# Designing a minibinder against an alphaproteobacterial dihydrofolate reductase

The site poses a problem of mixed chemistry. Long, flexible arginine and lysine side chains lie among prolines, scattered hydrophobic residues and loop backbone, and a binder must make up for the water it displaces from the polar groups. The target is a dihydrofolate reductase from Alphaproteobacteria, and the binder is a three-helix protein of 66 residues. All structures here are computed, as is every judgment of whether binding rises, falls or holds; nothing is measured.

Target sequence: MTESASGARAPEPLVVIVVAVANNNVIGADNSIPWRVREDMKGFRARTMGKPVIMGRKTFESLPKPLEGRLNIVVSRSQGALPEGVVHAGDPDEALEVARAEALKSGVSEVCVIGGGEIYRRFMDRADRICLSRVNVSPVGAVTFPEIGRDEWKEVSREAILPSPGDDATAELHVYERLR

Starting binder: SKPEKELRKFQPAIDLIEDEKLWEEADKKFEELFEIAKSGDDELFEKELEEAYEEYIKKMMEEGII

Folding the sequences together gives this model.
Amino acid sequence: MTESASGARAPEPLVVIVVAVANNNVIGADNSIPWRVREDMKGFRARTMGKPVIMGRKTFESLPKPLEGRLNIVVSRSQGALPEGVVHAGDPDEALEVARAEALKSGVSEVCVIGGGEIYRRFMDRADRICLSRVNVSPVGAVTFPEIGRDEWKEVSREAILPSPGDDATAELHVYERLR
Amino acid sequence: SKPEKELRKFQPAIDLIEDEKLWEEADKKFEELFEIAKSGDDELFEKELEEAYEEYIKKMMEEGII
């Protein structure tokens, strides 16, 4: 059961999409990130630390190890082998049930959705906020982020992401909140 | 290549290193591993990757990075 009234959602953790998106809307190529923005990676860690994180299996397999300090929830049709402490969910509703239970137990107010492309599409209707890093490149790639409809979402902030040595792109952080 | 794809998994962890001197050392090692991956010497690649992973993962765990 879903409800969009703000008062009804006060006790439930918010669902936050965290994503980096190129100018041409690409979010990845062959399970890799086709750019390097060090401060965005640090921002990702800061925004997700201590919170449950929901991801697809391909995204999970792109990590060298499970994300420390965060309950890793992997959405896939079949369970497959997963390390201890990593939770399998068969669909988005199961993933949110697990994530919200953990958030409430831990006293945090948000659960995070961190990709990939199919997972973002499946969670778009469930999300309350999108933290989007717009990366100023246009790489070749087939996996894209869903359209953010201005009839459903309002951009509430925009700020530059500080450049760092080793970066190959610049970026801005855009935050969108769902309209009523 | 498969060795090159495996190396790219570690790029985010290296990017999280806040100490610039440690970052430069890790980034340089990462570039050396890329050259080994391109060489096709898979046995050397696996050995060097394992050593670098253990060394740098330990440091990142000490700093609470990942």

Substitutions are always in the binder. Each mutant is built on and compared with the current lead, initially the starting binder, which has no reliable predicted position on the target.

## The binder's three helices

The first mutant combines K9F and F10L in helix 1, where neither original residue has an assignable contact. It is predicted to underperform the current lead. Its placement is also uncertain, so contacts cannot explain the decline.

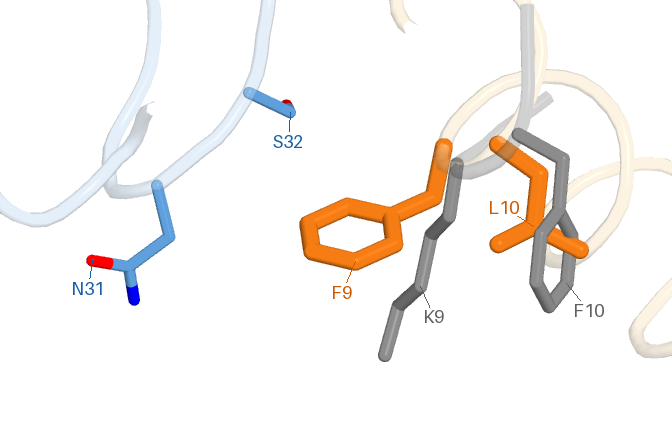
K9F and F10L near target N31 and S32, with the old binder overlaid on the new pose; in close-ups, old side chains are gray, new ones orange and target residues blue. Throughout, dashed lines are the polar contacts of just the one model drawn; the text follows the consensus of the predictions, so the two can differ.

K9H changes the same lysine alone. This variant is dropped, with weaker predicted binding. The histidine has no dependable partner, and the reason for the loss is unclear.

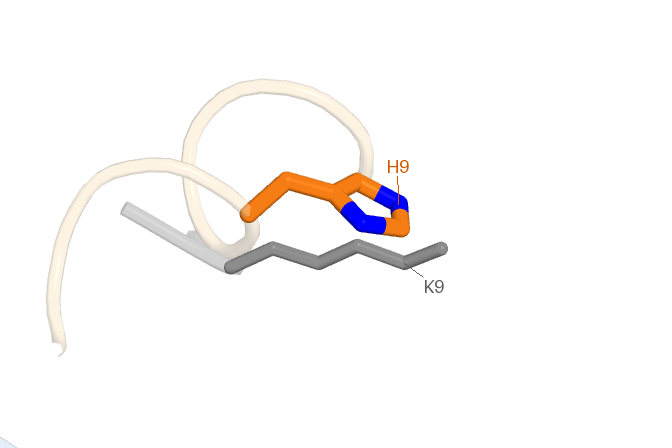
K9H, with the old binder overlaid on the new pose and no target residue near enough to draw.

E20A removes a carboxylate from helix 2, again with no known contact. The predicted effect on binding is a reduction. The binding mode stays unresolved, though losing an acid could plausibly matter near a basic surface.

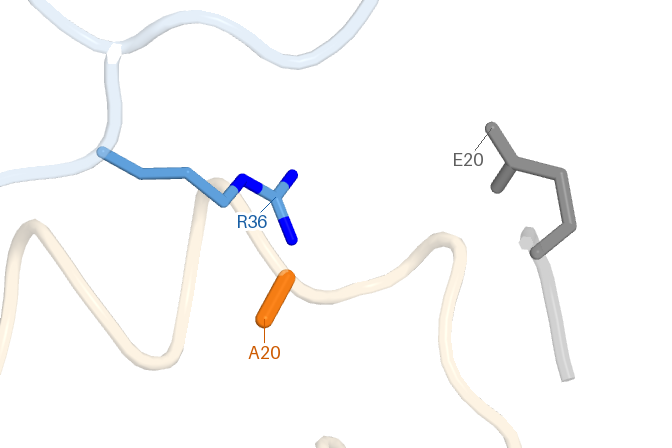
E20A near target R36, with the old binder overlaid on the new pose.

K9R, E18L and Y53D alter helix 1, the following loop and helix 3, at positions with no established partners. The binder with all three is expected to bind less well than the current lead. It too lacks a credible pose, and no single substitution can be blamed.

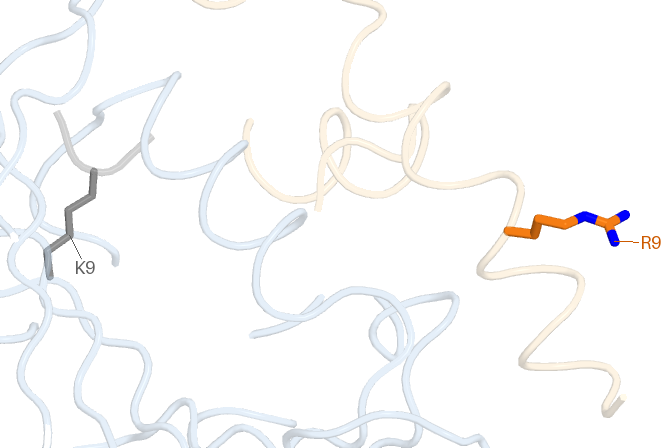
K9R, with the old binder overlaid on the new pose and no target residue within drawing range.

Q11M, D27N and E50K change one residue in each helix, none with a defined contact. This variant is a keeper, predicted to bind better, and becomes the current lead. A credible pose now emerges: M11 lies against target R36, N27 hydrogen-bonds to that arginine, and K50 has no persistent contact. Methionine can cover the nonpolar part of an arginine while an amide engages its polar tip. That may explain the gain, although the substitutions are not tested separately.

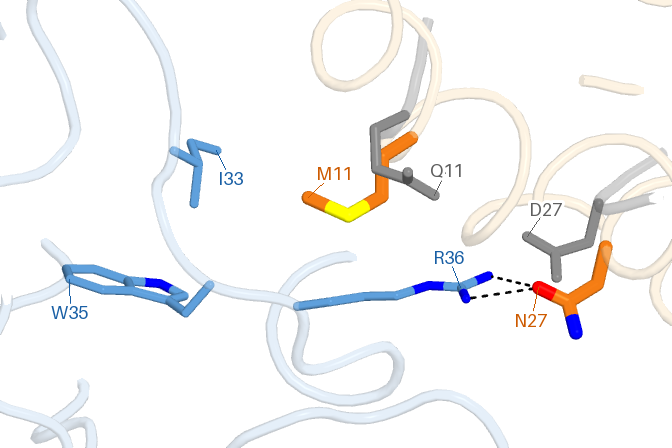
Q11M and D27N beside target I33, W35 and R36.

The next mutant carries K5Y, F10L and I17V. In the binder, K5 grazes target N31 and S32, F10 makes no lasting contact, and the backbone of loop residue I17 hydrogen-bonds to target R38. The predicted effect is neutral, and the current lead stays. Y5 rests on target S32, L10 remains unengaged, V17 keeps the backbone bond, and binder I66 picks up target P64. The added packing brings no evident net benefit.

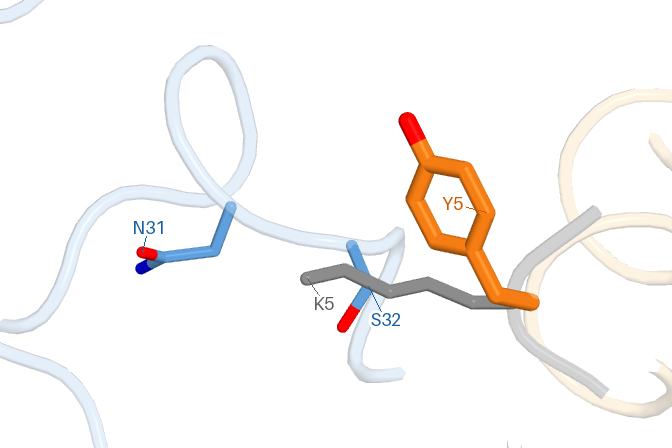
K5Y beside target N31 and S32.

P12N and F30Y replace a helix 1 proline that contacts target M41 and a helix 2 phenylalanine that lies on target R36. The binder with this pair is predicted to outbind the current lead by a wide margin, and replaces it. N12 still meets M41, while Y30 only brushes R36. The new contacts are elsewhere: binder R8 packs against target I33 and hydrogen-bonds to the backbone of W35, and binder K9 reaches target S62. Removing a proline may let helix 1 seat better, but a contribution from Y30 cannot be excluded.

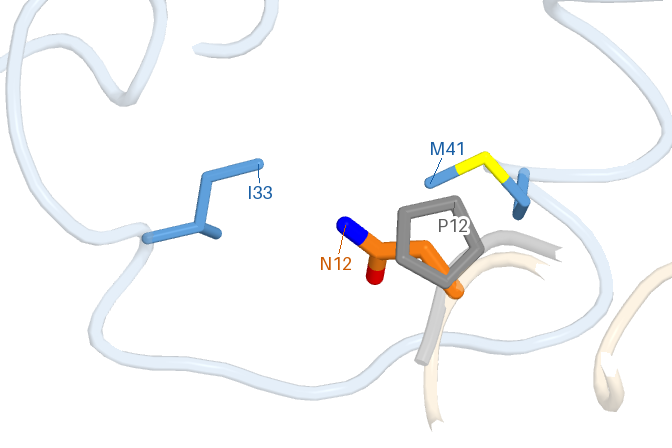
P12N beside target I33 and M41.

## Helix 1 and the target's arginines and loops

D15N and L16K change the end of helix 1. Binder D15 forms a salt bridge with target R36 and touches R38 and M41, while binder L16 nestles against target M41, K42 and R45. This variant is dropped, with far weaker predicted binding. No reliable pose survives. Neutralizing an acid and adding a lysine both seem ill suited to so positive a patch, and either could be responsible.

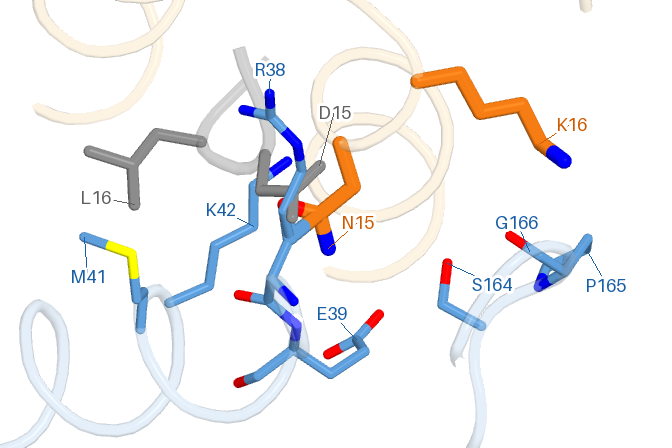
D15N and L16K with target residues including R38, M41 and K42.

R8H, M11S and E20A come together. Binder R8 contacts target I33 and hydrogen-bonds to the backbone at I33 and W35, M11 covers target R36, and E20 forms a salt bridge with target R38. The predicted effect is a large reduction, and the binder's position becomes uncertain. All three replacements are shorter, so lost reach, packing and charge pairing may each contribute.

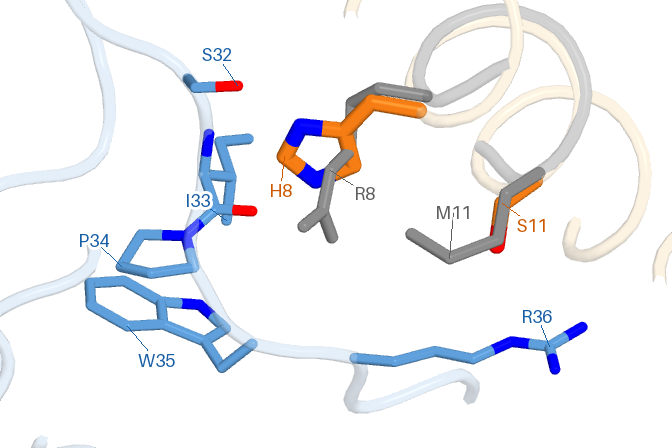
R8H and M11S beside target S32 through R36, with the variant overlaid on the earlier pose.

K9H returns, now in a background where binder K9 lies along target S62, L63 and P64. The binder with K9H is predicted to outbind the current lead and takes its place. H9 hydrogen-bonds to the backbone of S62 and rests against P64. Elsewhere, binder W23 gains contact with target G166, and binder D15 loses contact with target M41. A compact ring with a polar nitrogen seems to suit this loop. The same substitution fares worse in the starting binder, which suggests that its value depends on how helix 1 is seated.

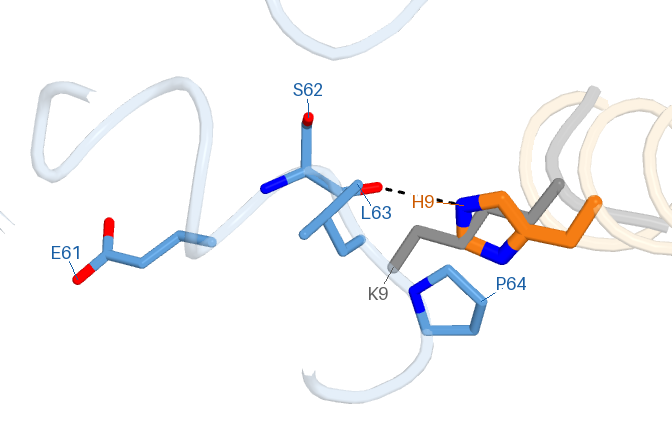
K9H beside target E61, S62, L63 and P64.

## The acidic turn and the flanks of the interface

E20Q and M61K replace the binder's glutamate paired with target R38 and a helix 3 methionine that contacts target K65. This variant is dropped, as its predicted binding is much worse. Its pose is no longer dependable. Glutamine keeps roughly the shape of glutamate without the charge, and the new lysine could repel K65, so both substitutions are suspect.

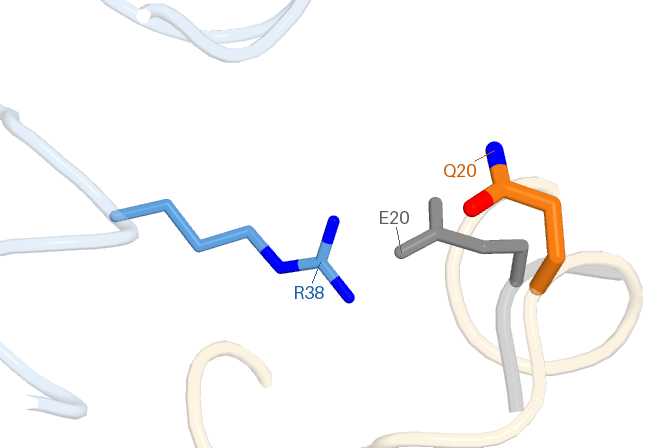
E20Q beside target R38, with the variant overlaid on the earlier pose.

H9Y and I65L come next. Binder H9 engages target S62 and P64, and binder I65, near the C-terminus, hydrogen-bonds through its backbone to target R45. The predicted effect on binding is a reduction. Yet both hydrogen bonds persist, and Y9 packs more broadly, across target S62, L63 and P64. The contacts do not account for the decline, which could come from either substitution.

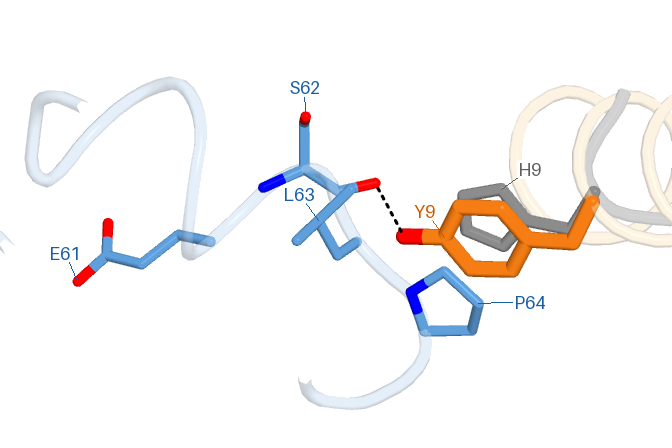
H9Y beside target E61, S62, L63 and P64.

K5I, E18Q and E20L form another mutant. Binder K5 has no stable partner, while E18 and E20 make salt bridges with target K42 and R38, respectively. This binder is predicted to fall far short of the current lead, and it cannot be placed reliably. Loss of the acids around the turn between helices 1 and 2 is the likeliest cause, though their shares are unknown.

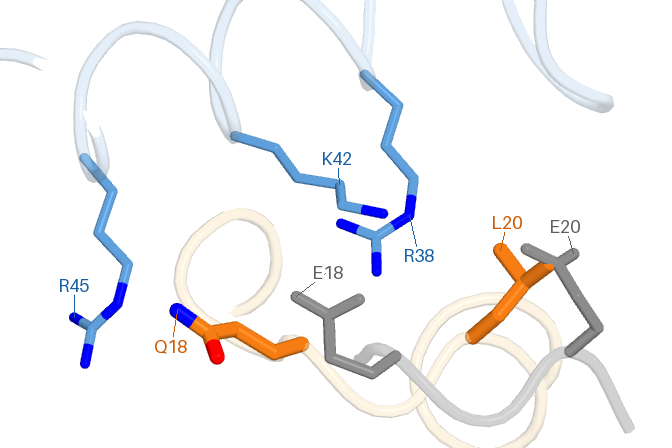
E18Q and E20L with target R38, K42 and R45.

E20Y and M61Q again alter the binder's partners for target R38 and K65. This variant is dropped, with much weaker predicted binding. Here a pose remains: Y20 lies against target P165 in place of the salt bridge, and Q61 scarcely reaches K65. Aromatic packing apparently fails to offset these losses. Every mutant that replaces E20 fares worse, consistent with a need for its charge, although the only one to isolate it has no reliable pose before or after.

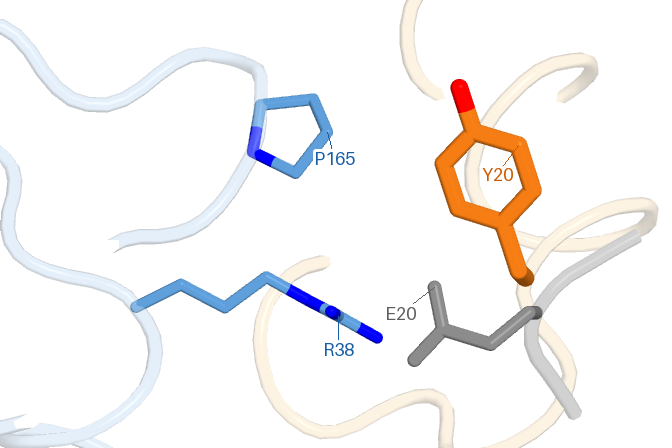
E20Y beside target R38 and P165.

H9I replaces only the histidine that bonds to the backbone of target S62 and touches P64. The predicted effect on binding is a reduction. I9 keeps the P64 contact but cannot form the hydrogen bond. That bond probably helps histidine over both isoleucine and lysine, though the tyrosine mutant shows that keeping it does not guarantee an equally good design.

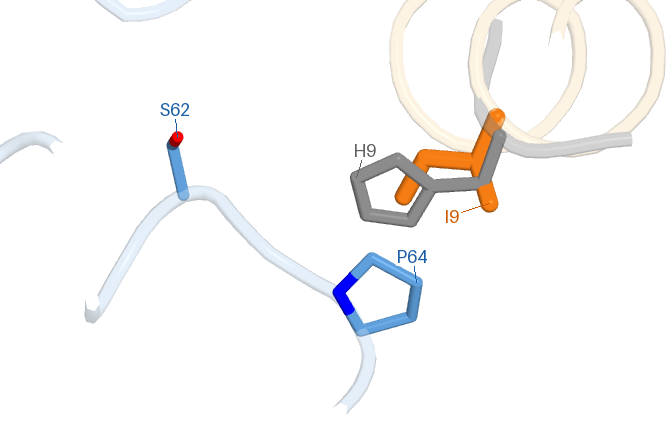
H9I beside target S62 and P64.

D15H is also a single substitution. Binder D15 forms a salt bridge with target R36, packs against R38 and hydrogen-bonds to it through its own backbone. The binder with D15H is predicted to underperform the current lead badly, and it loses its defined pose. Histidine is bulkier and lacks the negative charge. Together with the D15N mutant, this suggests that a small acid belongs between these arginines.

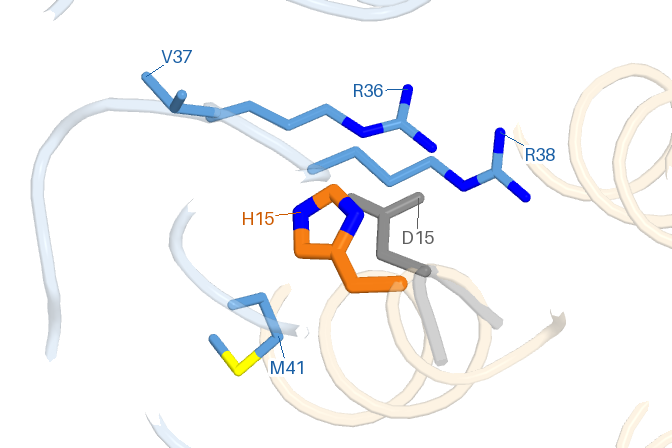
D15H beside target R36, V37, R38 and M41, with the variant overlaid on the earlier pose.

M11Q, W23F and Y30K change binder residues around the same arginines. M11 lies on target R36, W23 spans target R38, P165 and G166, and Y30 skims R36. This variant is dropped, with far weaker predicted binding and no trustworthy pose. Reduced nonpolar coverage and a new positive charge near R36 are plausible causes that cannot be separated.

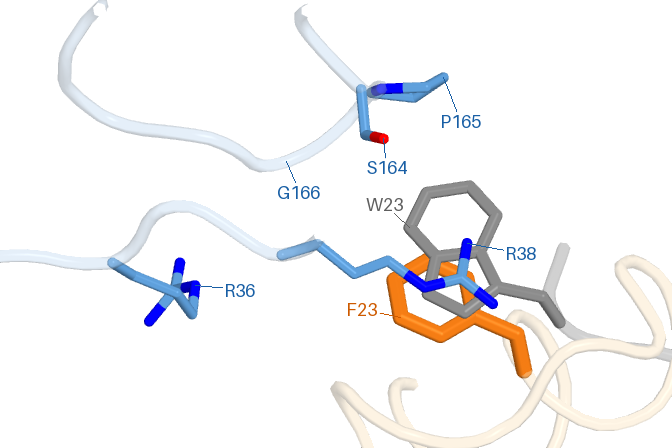
W23F with target R36, R38, S164, P165 and G166.

## What this target wants

The best design carries K9H, Q11M, P12N, D27N, F30Y and E50K. It is predicted to bind far better than the starting binder, with a confidently modelled interface.

Final binder: SKPEKELRHFMNAIDLIEDEKLWEEANKKYEELFEIAKSGDDELFEKELKEAYEEYIKKMMEEGII

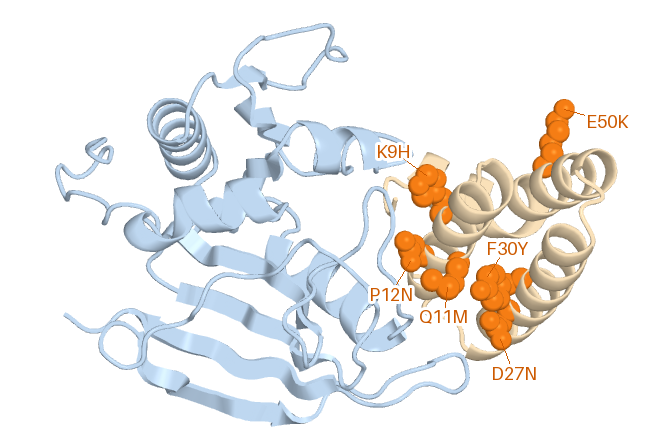
The final complex, with the target pale blue, the binder pale orange and side chains that differ from the start as orange spheres.

The predictions favor acids facing the target's basic residues: binder D15 for R36, E20 for R38 and E18 for K42. The evidence is most direct for D15 and weakest for E18. Around these salt bridges they favor substantial nonpolar side chains, with binder M11 on target R36, L16 against M41, K42 and R45, W23 across R38 and the P165–G166 loop, and M61 on K65. These residues are changed only in combination, so their individual importance is inferred.

Polar contacts complete the modelled interface. Binder R8 reaches the target backbone at I33 and W35, H9 bonds to the backbone of S62 while resting on P64, and N27 engages R36. Binder positions 17, 65 and 66 use their own backbone to bond to target R38, R45 and K65. At binder positions 12 and 30, the favored pair is asparagine and tyrosine, perhaps because it frees helix 1 of a proline.

The predictions argue against neutralizing the interface acids, placing lysines opposite the basic patch, shrinking the side chains that cover it, or making position 9 purely hydrophobic. Extra packing at the rim brings no predicted gain in the mutants that add it through a tyrosine at position 5 or 9.